The target is a FeoA domain protein from Eubacteriales.

Target sequence: MKGNMKKLSEADNGEQGVICEIQGDTRFLSRVTSIGLTIGCPVTVLQNEKKHPVLLYSRDTMVALNREECERIQIGGEGK

Starting nanobody binder, numbered sequentially along the chain: EVQLVESGGGLVQPGGSLRLSCAASRFTIGDRWMYWVRQAPGKGLEWVSEISPDGDEKKYPDSVKGRFTISRDNAKNTLYLQMNSLRPEDTAVYYCAADENGASDYYDLTGPVYRGQGTLVTVSS

Here is the predicted structure of the unmutated complex.
């Protein structure tokens, strides 16, 4: 599992993956889930530039996440 | 309800130029990061550009850097994309996008990003 996992904050522009781990307390998990980001969810990282929120695409929806939150979400494999 | 309307697309020859506009209504773009994304036929969305609320910071992927310029006119509530040296691979529907919560919320999880209906750019000889 860990061999192919990386933090969402480390993904390149255009990189695709599947959420495999979300680390955080109950409040964080509830927030992430409420915007549709759950384990097993395919995502594309549209834009990841330092100092900026990460722009994601998943299930026909674009979502912005701050970098600290992306540090807590891991993706693995190709979600396509 | 929030509405983003893209315009300025069309058919252009390789090497040509187009300027896209995105007019916003029922919200103010001046406090938001704004984005251009595109979708080529049969492909997924690709990020094309972003611009800070005050316009001081602009970013592009290597695929368009040096050819595309994002700009904004907050007084007119309008976002622009100047596209020069167009190539056939730039053919796509172009969308402007804005985050839902504005600049004051960008440090927190902000949820969905709104986009318009898109404007088609076709680069073909």
């Amino acid at each position: 599992m860990k061999g192919n996992m990386k933090k969402l904050s480390e993904a390149d522009n255009g990189e695709q993956g599947v959420i495999c781990e979300i680390q955080g307390d109950t409040r964080f998990l509830s927030r992430v889930t409420s915007i549709g980001l759950t384990i097993g969810c395919p995502v594309t990282v549209l834009q990841n530039e330092k100092k900026h929120p990460v722009l994601l695409y998943s299930r026909d929806t674009m979502v912005a996440l701050n970098r600290e939150e992306c540090e807590r979400i891991q993706i693995g494999g190709e979600g396509k | 309800e929030v509405q983003l309307v893209e315009s300025g697309g069309g058919l252009v020859q390789p090497g040509g130029s187009l300027r896209l506009s995105c007019a916003a209504s029922r919200f103010t773009i001046g406090d938001r990061w704004m984005y251009w994304v595109r979708q080529a036929p049969g492909k997924g969305l690709e990020w094309v550009s972003e611009i800070s609320p005050d316009g001081d910071e602009k970013k592009y992927p290597d695929s368009v850097k040096g050819r595309f310029t994002i700009s904004r006119d907050n007084a007119k509530n309008t976002l622009y994309l100047q596209m020069n040296s167009l190539r056939p691979e730039d053919t796509a529907v172009y969308y402007c996008a804005a985050d839902e919560n504005g600049a004051s919320d960008y440090y927190d999880l902000t949820g969905p990003v709104y986009r318009g209906q898109g404007t088609l750019v076709t680069v073909s000889s």

All structures and outcomes here are computational predictions, judged at the binding interface rather than measured.

What does p.Lys59Val + p.Tyr107Ile do to the starting binder?

Prediction: The calculation disfavors it. Originally, Lys59 in the binder's CDR2 loop rests against target His52, and Tyr107 in CDR3 makes a backbone hydrogen bond to target Asn66. The mutant cannot be placed reliably, so its contacts offer no explanation.

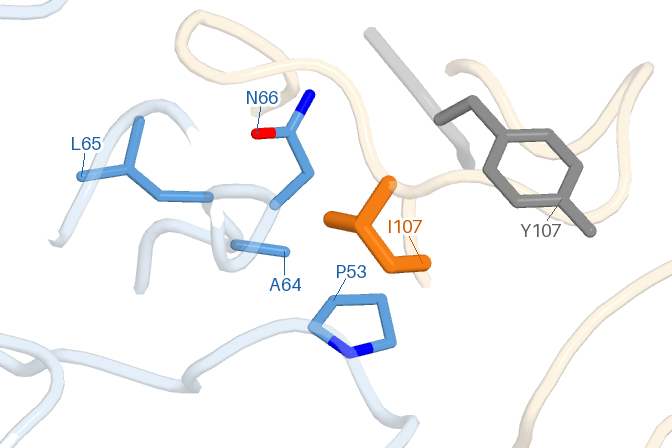
Binder p.Tyr107Ile overlaid on the earlier pose, with the old side chain gray, the new one orange, and target Pro53, Ala64, Leu65 and Asn66 blue. The close-ups each come from a single predicted structure, whose polar contacts are dashed; the text follows the consensus of the predictions, so the two can differ.

What if the same positions take p.Lys59Gln + p.Tyr107Phe?

Prediction: The score is essentially unchanged. Binder Gln59 loses the contact with target His52, while Phe107 keeps the bond to target Asn66, as a backbone interaction needs no tyrosine hydroxyl. The starting design is retained.

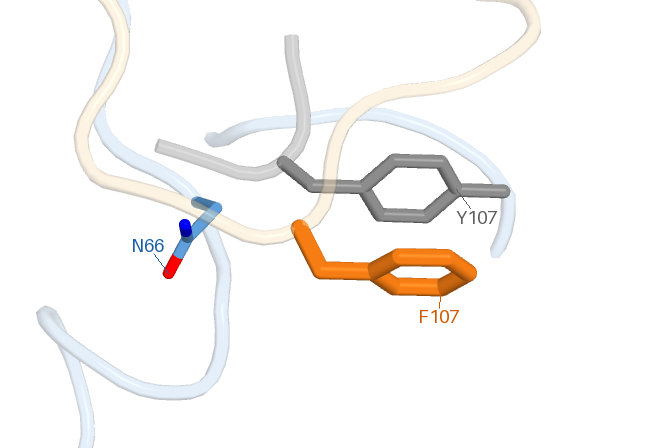
Binder p.Tyr107Phe beside target Asn66.

How does p.Asp108Ser + p.Leu109Trp in CDR3 fare?

Prediction: It is computed to be neutral and is not kept. Binder Asp108 only grazes the target, and serine makes no lasting contact. Leu109 lies against target Arg31, Val32 and Leu65, whereas tryptophan meets target Ala64. Binder Thr110 gains a hydrogen bond to target Glu69, perhaps offsetting the lost packing.

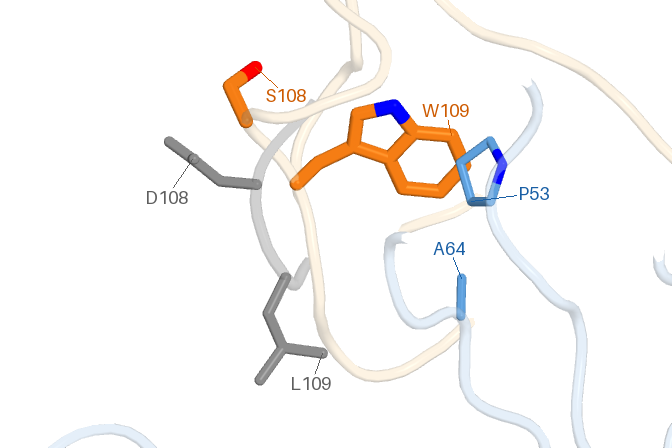
Binder p.Asp108Ser + p.Leu109Trp near target Pro53 and Ala64, with the old binder overlaid on the new pose.

What follows from p.Glu57Asp + p.Asp99Leu, in CDR2 and CDR3?

Prediction: The calculation strongly favors this mutant, which becomes the best design so far. Shortening binder residue 57 exchanges a salt bridge with target Lys51 for a hydrogen bond to target His52. Leu99 brushes target Ala64, replacing a charge that had no steady target partner. Binder Trp33 and Leu109 now reach target Pro53, and binder Asp108 pairs with target Arg31 as Leu109 leaves it. The fit seems to improve broadly, but neither replacement can be credited alone.

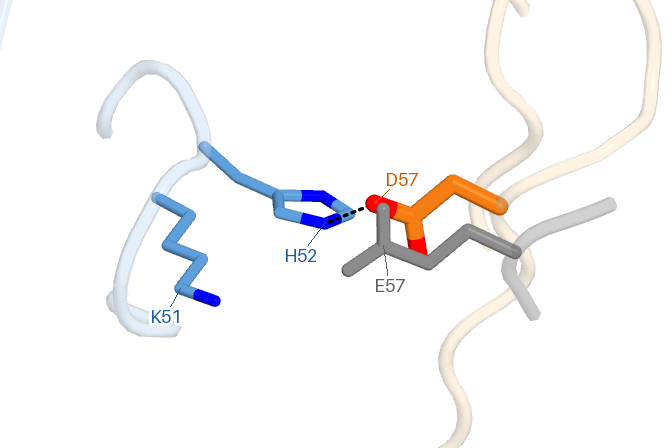
Binder p.Glu57Asp with target Lys51 and His52.

On this background, what does p.Asp108Glu + p.Val113Trp do?

Prediction: It is expected to reduce affinity sharply. Binder Asp108 forms the salt bridge with target Arg31. Val113, also in CDR3, nestles among target Leu55, Met62, Val63 and Ala64, pairing backbones with Met62. No reliable pose emerges for the mutant; tryptophan may be too bulky, though its effect is not isolated.

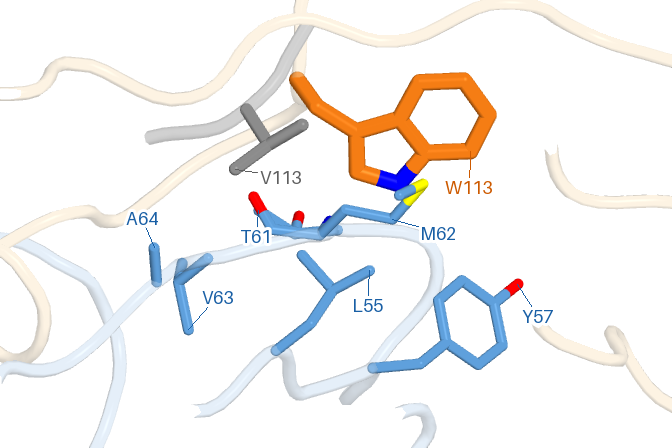
Binder p.Val113Trp overlaid on the earlier pose, near target Leu55, Met62, Val63 and Ala64.

How do two arginines, p.Asp57Arg + p.Thr110Arg, compare?

Prediction: This mutant is inferior by the score. Binder Arg57 loses the bond to target His52. In CDR3, Thr110 hydrogen-bonds to target Glu69 and the Asn66 backbone. Arg110 instead forms a salt bridge with Glu69 but brings positive charge near target Arg31, so repulsion and lost bonds may outweigh the new pairing.

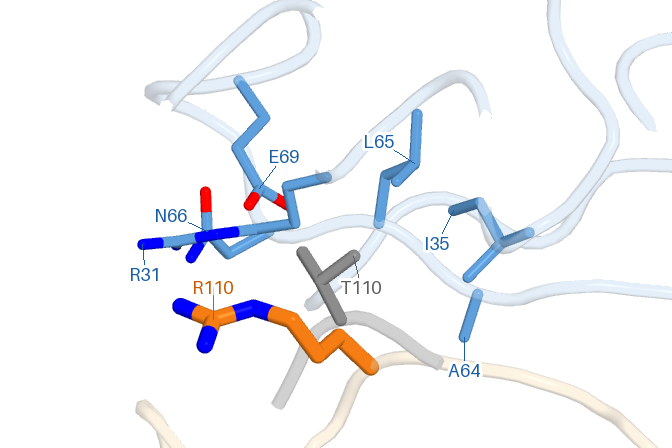
Binder p.Thr110Arg among target Arg31, Leu65, Asn66 and Glu69.

What about p.Ala97Glu + p.Tyr107His in CDR3?

Prediction: The pair is computed to be highly unfavorable. Binder Ala97 just reaches target Met62, and Tyr107 bonds through its backbone to target Asn66. A charge beside nonpolar Met62 could be costly, but without a dependable pose for the mutant this remains a guess.

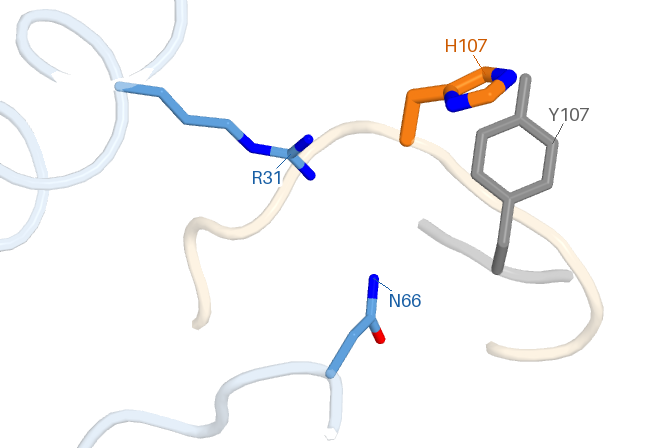
Binder p.Tyr107His overlaid on the earlier pose, near target Arg31 and Asn66.

What happens with p.Val113Ser alone?

Prediction: The calculation strongly disfavors it. The small, polar serine holds none of valine's contacts, and the binder shifts. Binder Leu109 now pairs backbones with target Met62, while framework Trp47 leaves target Asn13, Leu46 and Glu49. This suggests that valine helps hold CDR3 in register with the target strand.

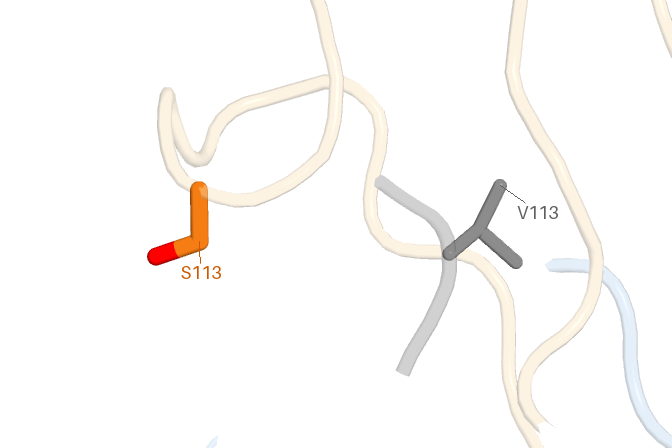
Binder p.Val113Ser, with the old binder overlaid on the new pose.

How does the binder respond to p.Tyr35Val in CDR1?

Prediction: It becomes far inferior by the score. Tyrosine packs against target Leu55, which the shorter valine scarcely reaches. Binder Thr110 also loses contact with target Arg31, so the ring may help support CDR3.

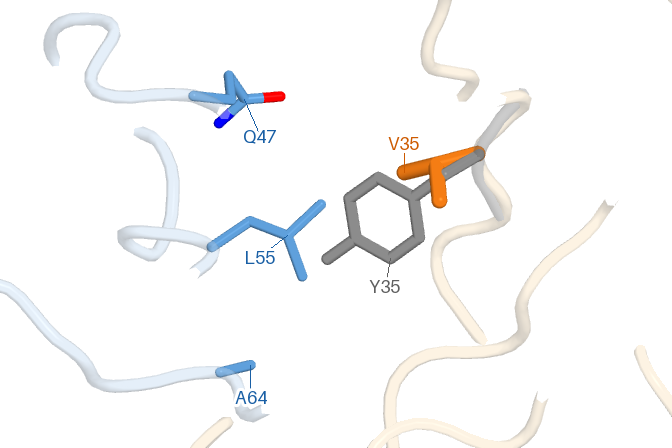
Binder p.Tyr35Val near target Gln47, Leu55 and Ala64.

What does p.Val113Thr, similar in shape but more polar, do?

Prediction: A large drop in affinity is expected. Threonine makes no stable target contact, the pose moves, and binder Asp108 loses its salt bridge with target Arg31. Since a hydroxyl merely replaces a methyl group, nonpolar character appears to matter here.

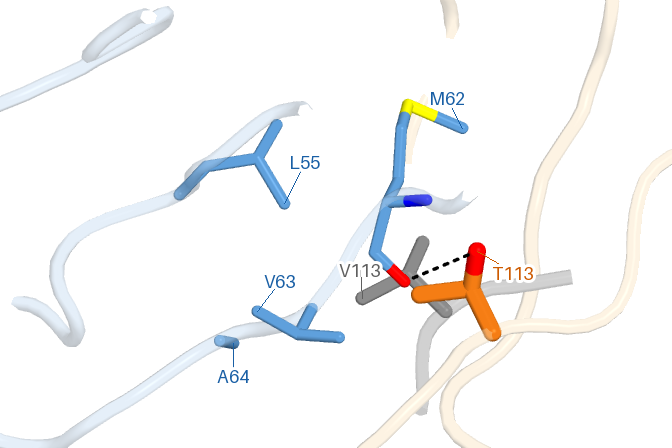
Binder p.Val113Thr with target Leu55, Met62, Val63 and Ala64.

What is the effect of p.Glu50Thr in CDR2?

Prediction: It is favored by the calculation and joins the best design so far. Threonine keeps the hydrogen bond to target Gln47 and the packing against target His52, though not the bond to His52. Binder Leu99 settles onto target Ala64. A compact, neutral side chain may let the surfaces sit closer.

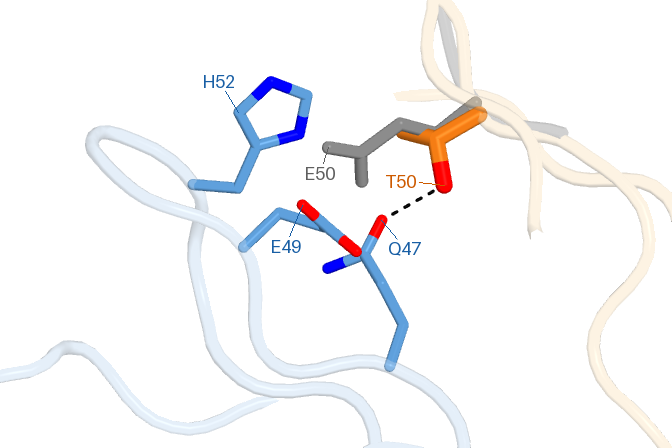
Binder p.Glu50Thr beside target Gln47, Glu49 and His52.

Where does p.Asp57Tyr + p.Gly111Pro lead?

Prediction: The result is computed to be very unfavorable. Binder Tyr57 only skims target His52, losing aspartate's hydrogen bond. In CDR3, Gly111 pairs backbones with target Ala64, but proline, which is rigid and lacks an amide hydrogen, does not. Either loss could be responsible.

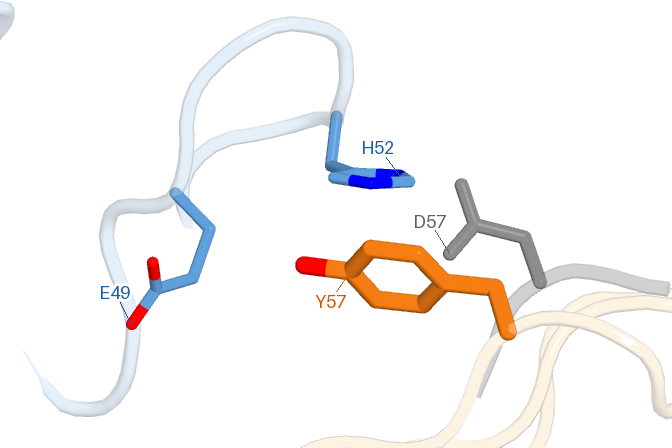
Binder p.Asp57Tyr near target Glu49 and His52.

And p.Leu109Ile + p.Gly111Tyr?

Prediction: By the score, it is far inferior. Binder residue 109 moves from target Pro53 to target Arg31, Leu65 and Glu69, while Tyr111 loses the backbone bond to target Ala64. Position 111 may have little room for a side chain, although the replacements cannot be separated.

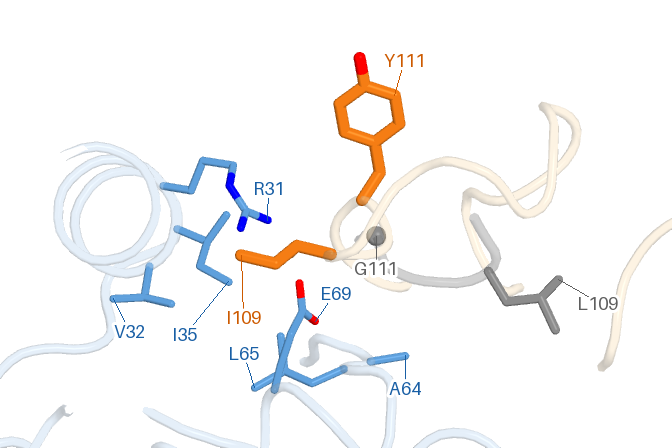
Binder p.Leu109Ile + p.Gly111Tyr near target Arg31, Ala64, Leu65 and Glu69, with the old binder overlaid on the new pose.

What does one extra carbon do in p.Val113Ile?

Prediction: It is expected to reduce affinity. Isoleucine preserves valine's contacts, but binder Leu99, Leu109 and Arg115 lose their packing against target Ala64, Pro53 and Met62, respectively. The added bulk may nudge these residues away.

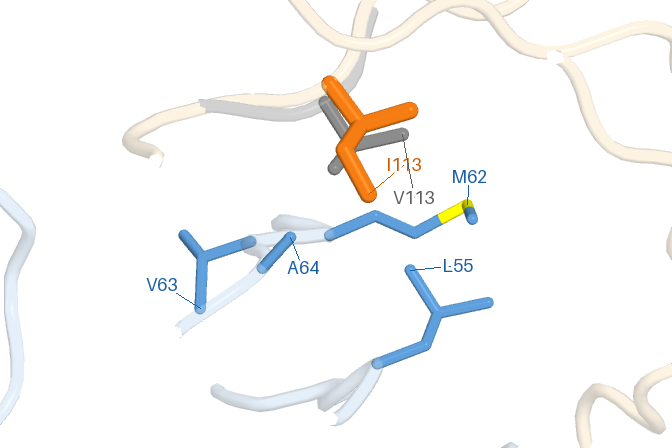
Binder p.Val113Ile among target Leu55, Met62, Val63 and Ala64.

How does p.Pro112Met + p.Val113Ser turn out?

Prediction: The calculation disfavors it. Binder Met112 lies against target Ile35, Thr61 and Val63, whereas proline makes only glancing contacts. Ser113 stays bonded to target Met62 but lacks valine's packing against target Leu55, Val63 and Ala64, a loss that methionine apparently does not repay.

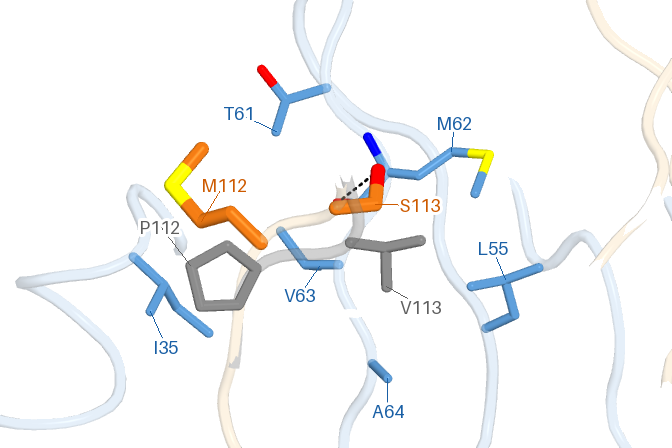
Binder p.Pro112Met + p.Val113Ser near target Ile35, Leu55, Met62 and Val63.

What about p.Pro112His by itself?

Prediction: Little change in affinity is expected, and proline stays. Histidine rests against target Ile35, but this added contact brings no evident advantage.

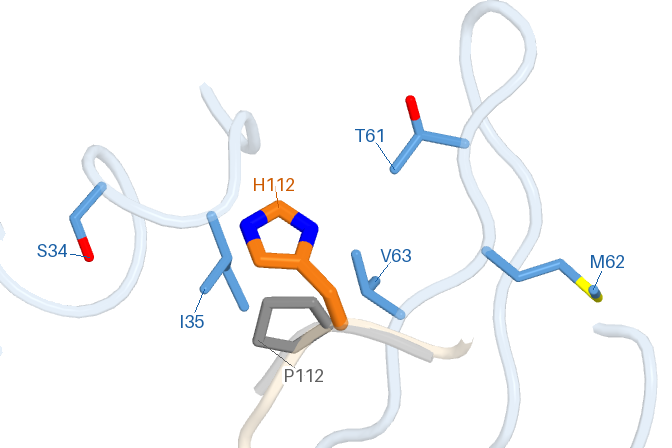
Binder p.Pro112His near target Ile35, Thr61 and Val63.

What comes of replacing a charge with a ring, p.Asp108Phe?

Prediction: It is about level by the score and is not adopted. In this comparison, binder Asp108 sits near the like charge of target Glu69. Phenylalanine removes that possible repulsion but finds no steady partner.

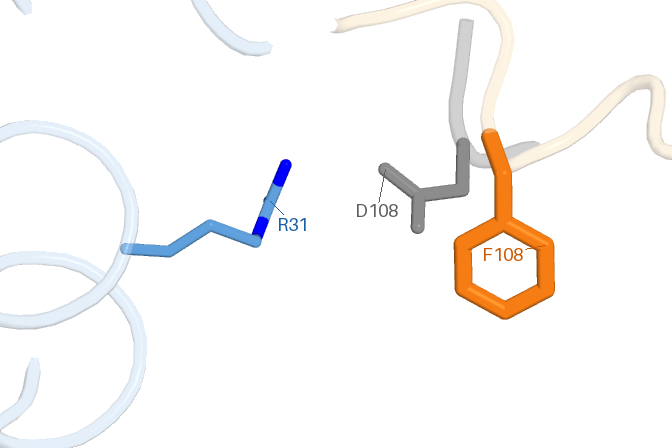
Binder p.Asp108Phe beside target Arg31.

How does p.Trp33Tyr in CDR1 compare?

Prediction: It is superior by the score and is carried into the best design so far. Both rings lie against target His52 and Pro53, so the contacts do not explain the gain.

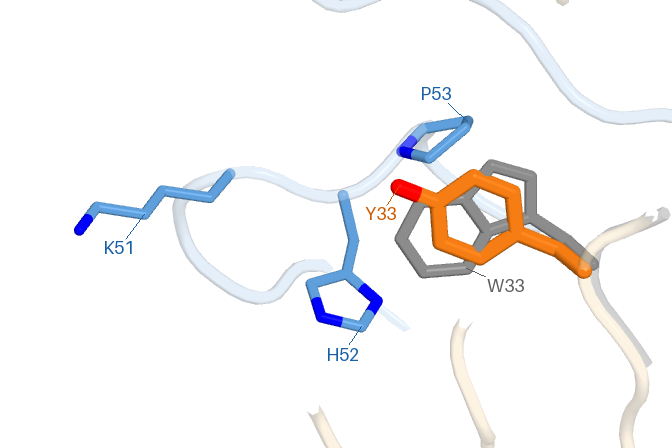
Binder p.Trp33Tyr with target Lys51, His52 and Pro53.

What does p.Tyr35Ile do?

Prediction: It is strongly disfavored by the calculation. Isoleucine still meets target Leu55, but binder Val113 no longer does. New contacts, including a hydrogen bond from binder Trp47 to target Gln47, do not compensate. As with valine here, losing the ring may unsettle CDR3.

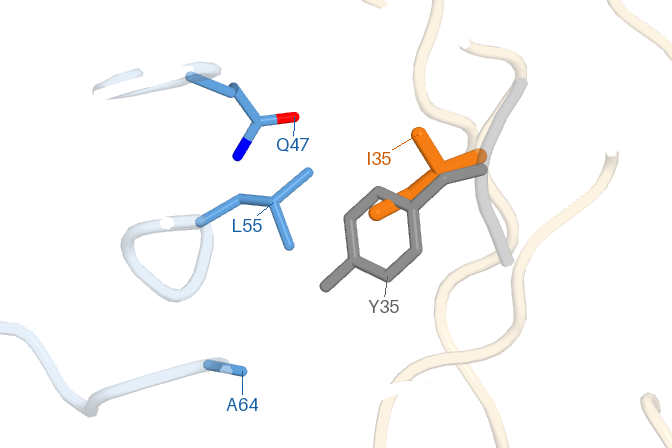
Binder p.Tyr35Ile near target Gln47, Leu55 and Ala64.

The best design overall carries p.Trp33Tyr + p.Glu50Thr + p.Glu57Asp + p.Asp99Leu. It is far superior to the start by the score, and its interface is predicted with confidence.

Final sequence: EVQLVESGGGLVQPGGSLRLSCAASRFTIGDRYMYWVRQAPGKGLEWVSTISPDGDDKKYPDSVKGRFTISRDNAKNTLYLQMNSLRPEDTAVYYCAALENGASDYYDLTGPVYRGQGTLVTVSS

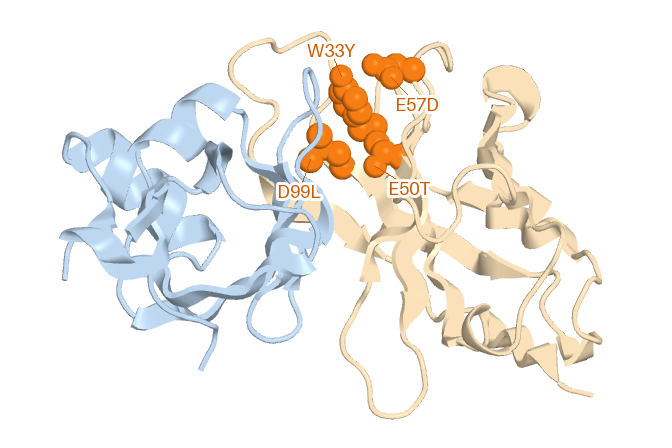
The final complex, with the target pale blue, the binder pale orange and the side chains that differ from the start as orange spheres.

Against this target, the predictions favor a binder whose CDR3 pairs backbones with target Met62 and Ala64 and covers the nonpolar surface around target Leu55. At binder position 113 they prefer valine to polar or larger residues, and at 35 tyrosine to valine or isoleucine. Binder Val37, Leu45, Trp47 and Arg115 add framework packing, though none is varied here.

Around target His52, they favor binder Tyr33 and the short polar side chains of Thr50 and Asp57, the last introduced together with nonpolar Leu99. Paired replacements suggest keeping binder Gly111 for backbone pairing and Thr110 for hydrogen bonding, and avoiding bulky residues at 57, negative charge at 97 and positive charge beside target Arg31. Binder positions 108 and 112 appear more tolerant, accepting phenylalanine and histidine, respectively, with little predicted change.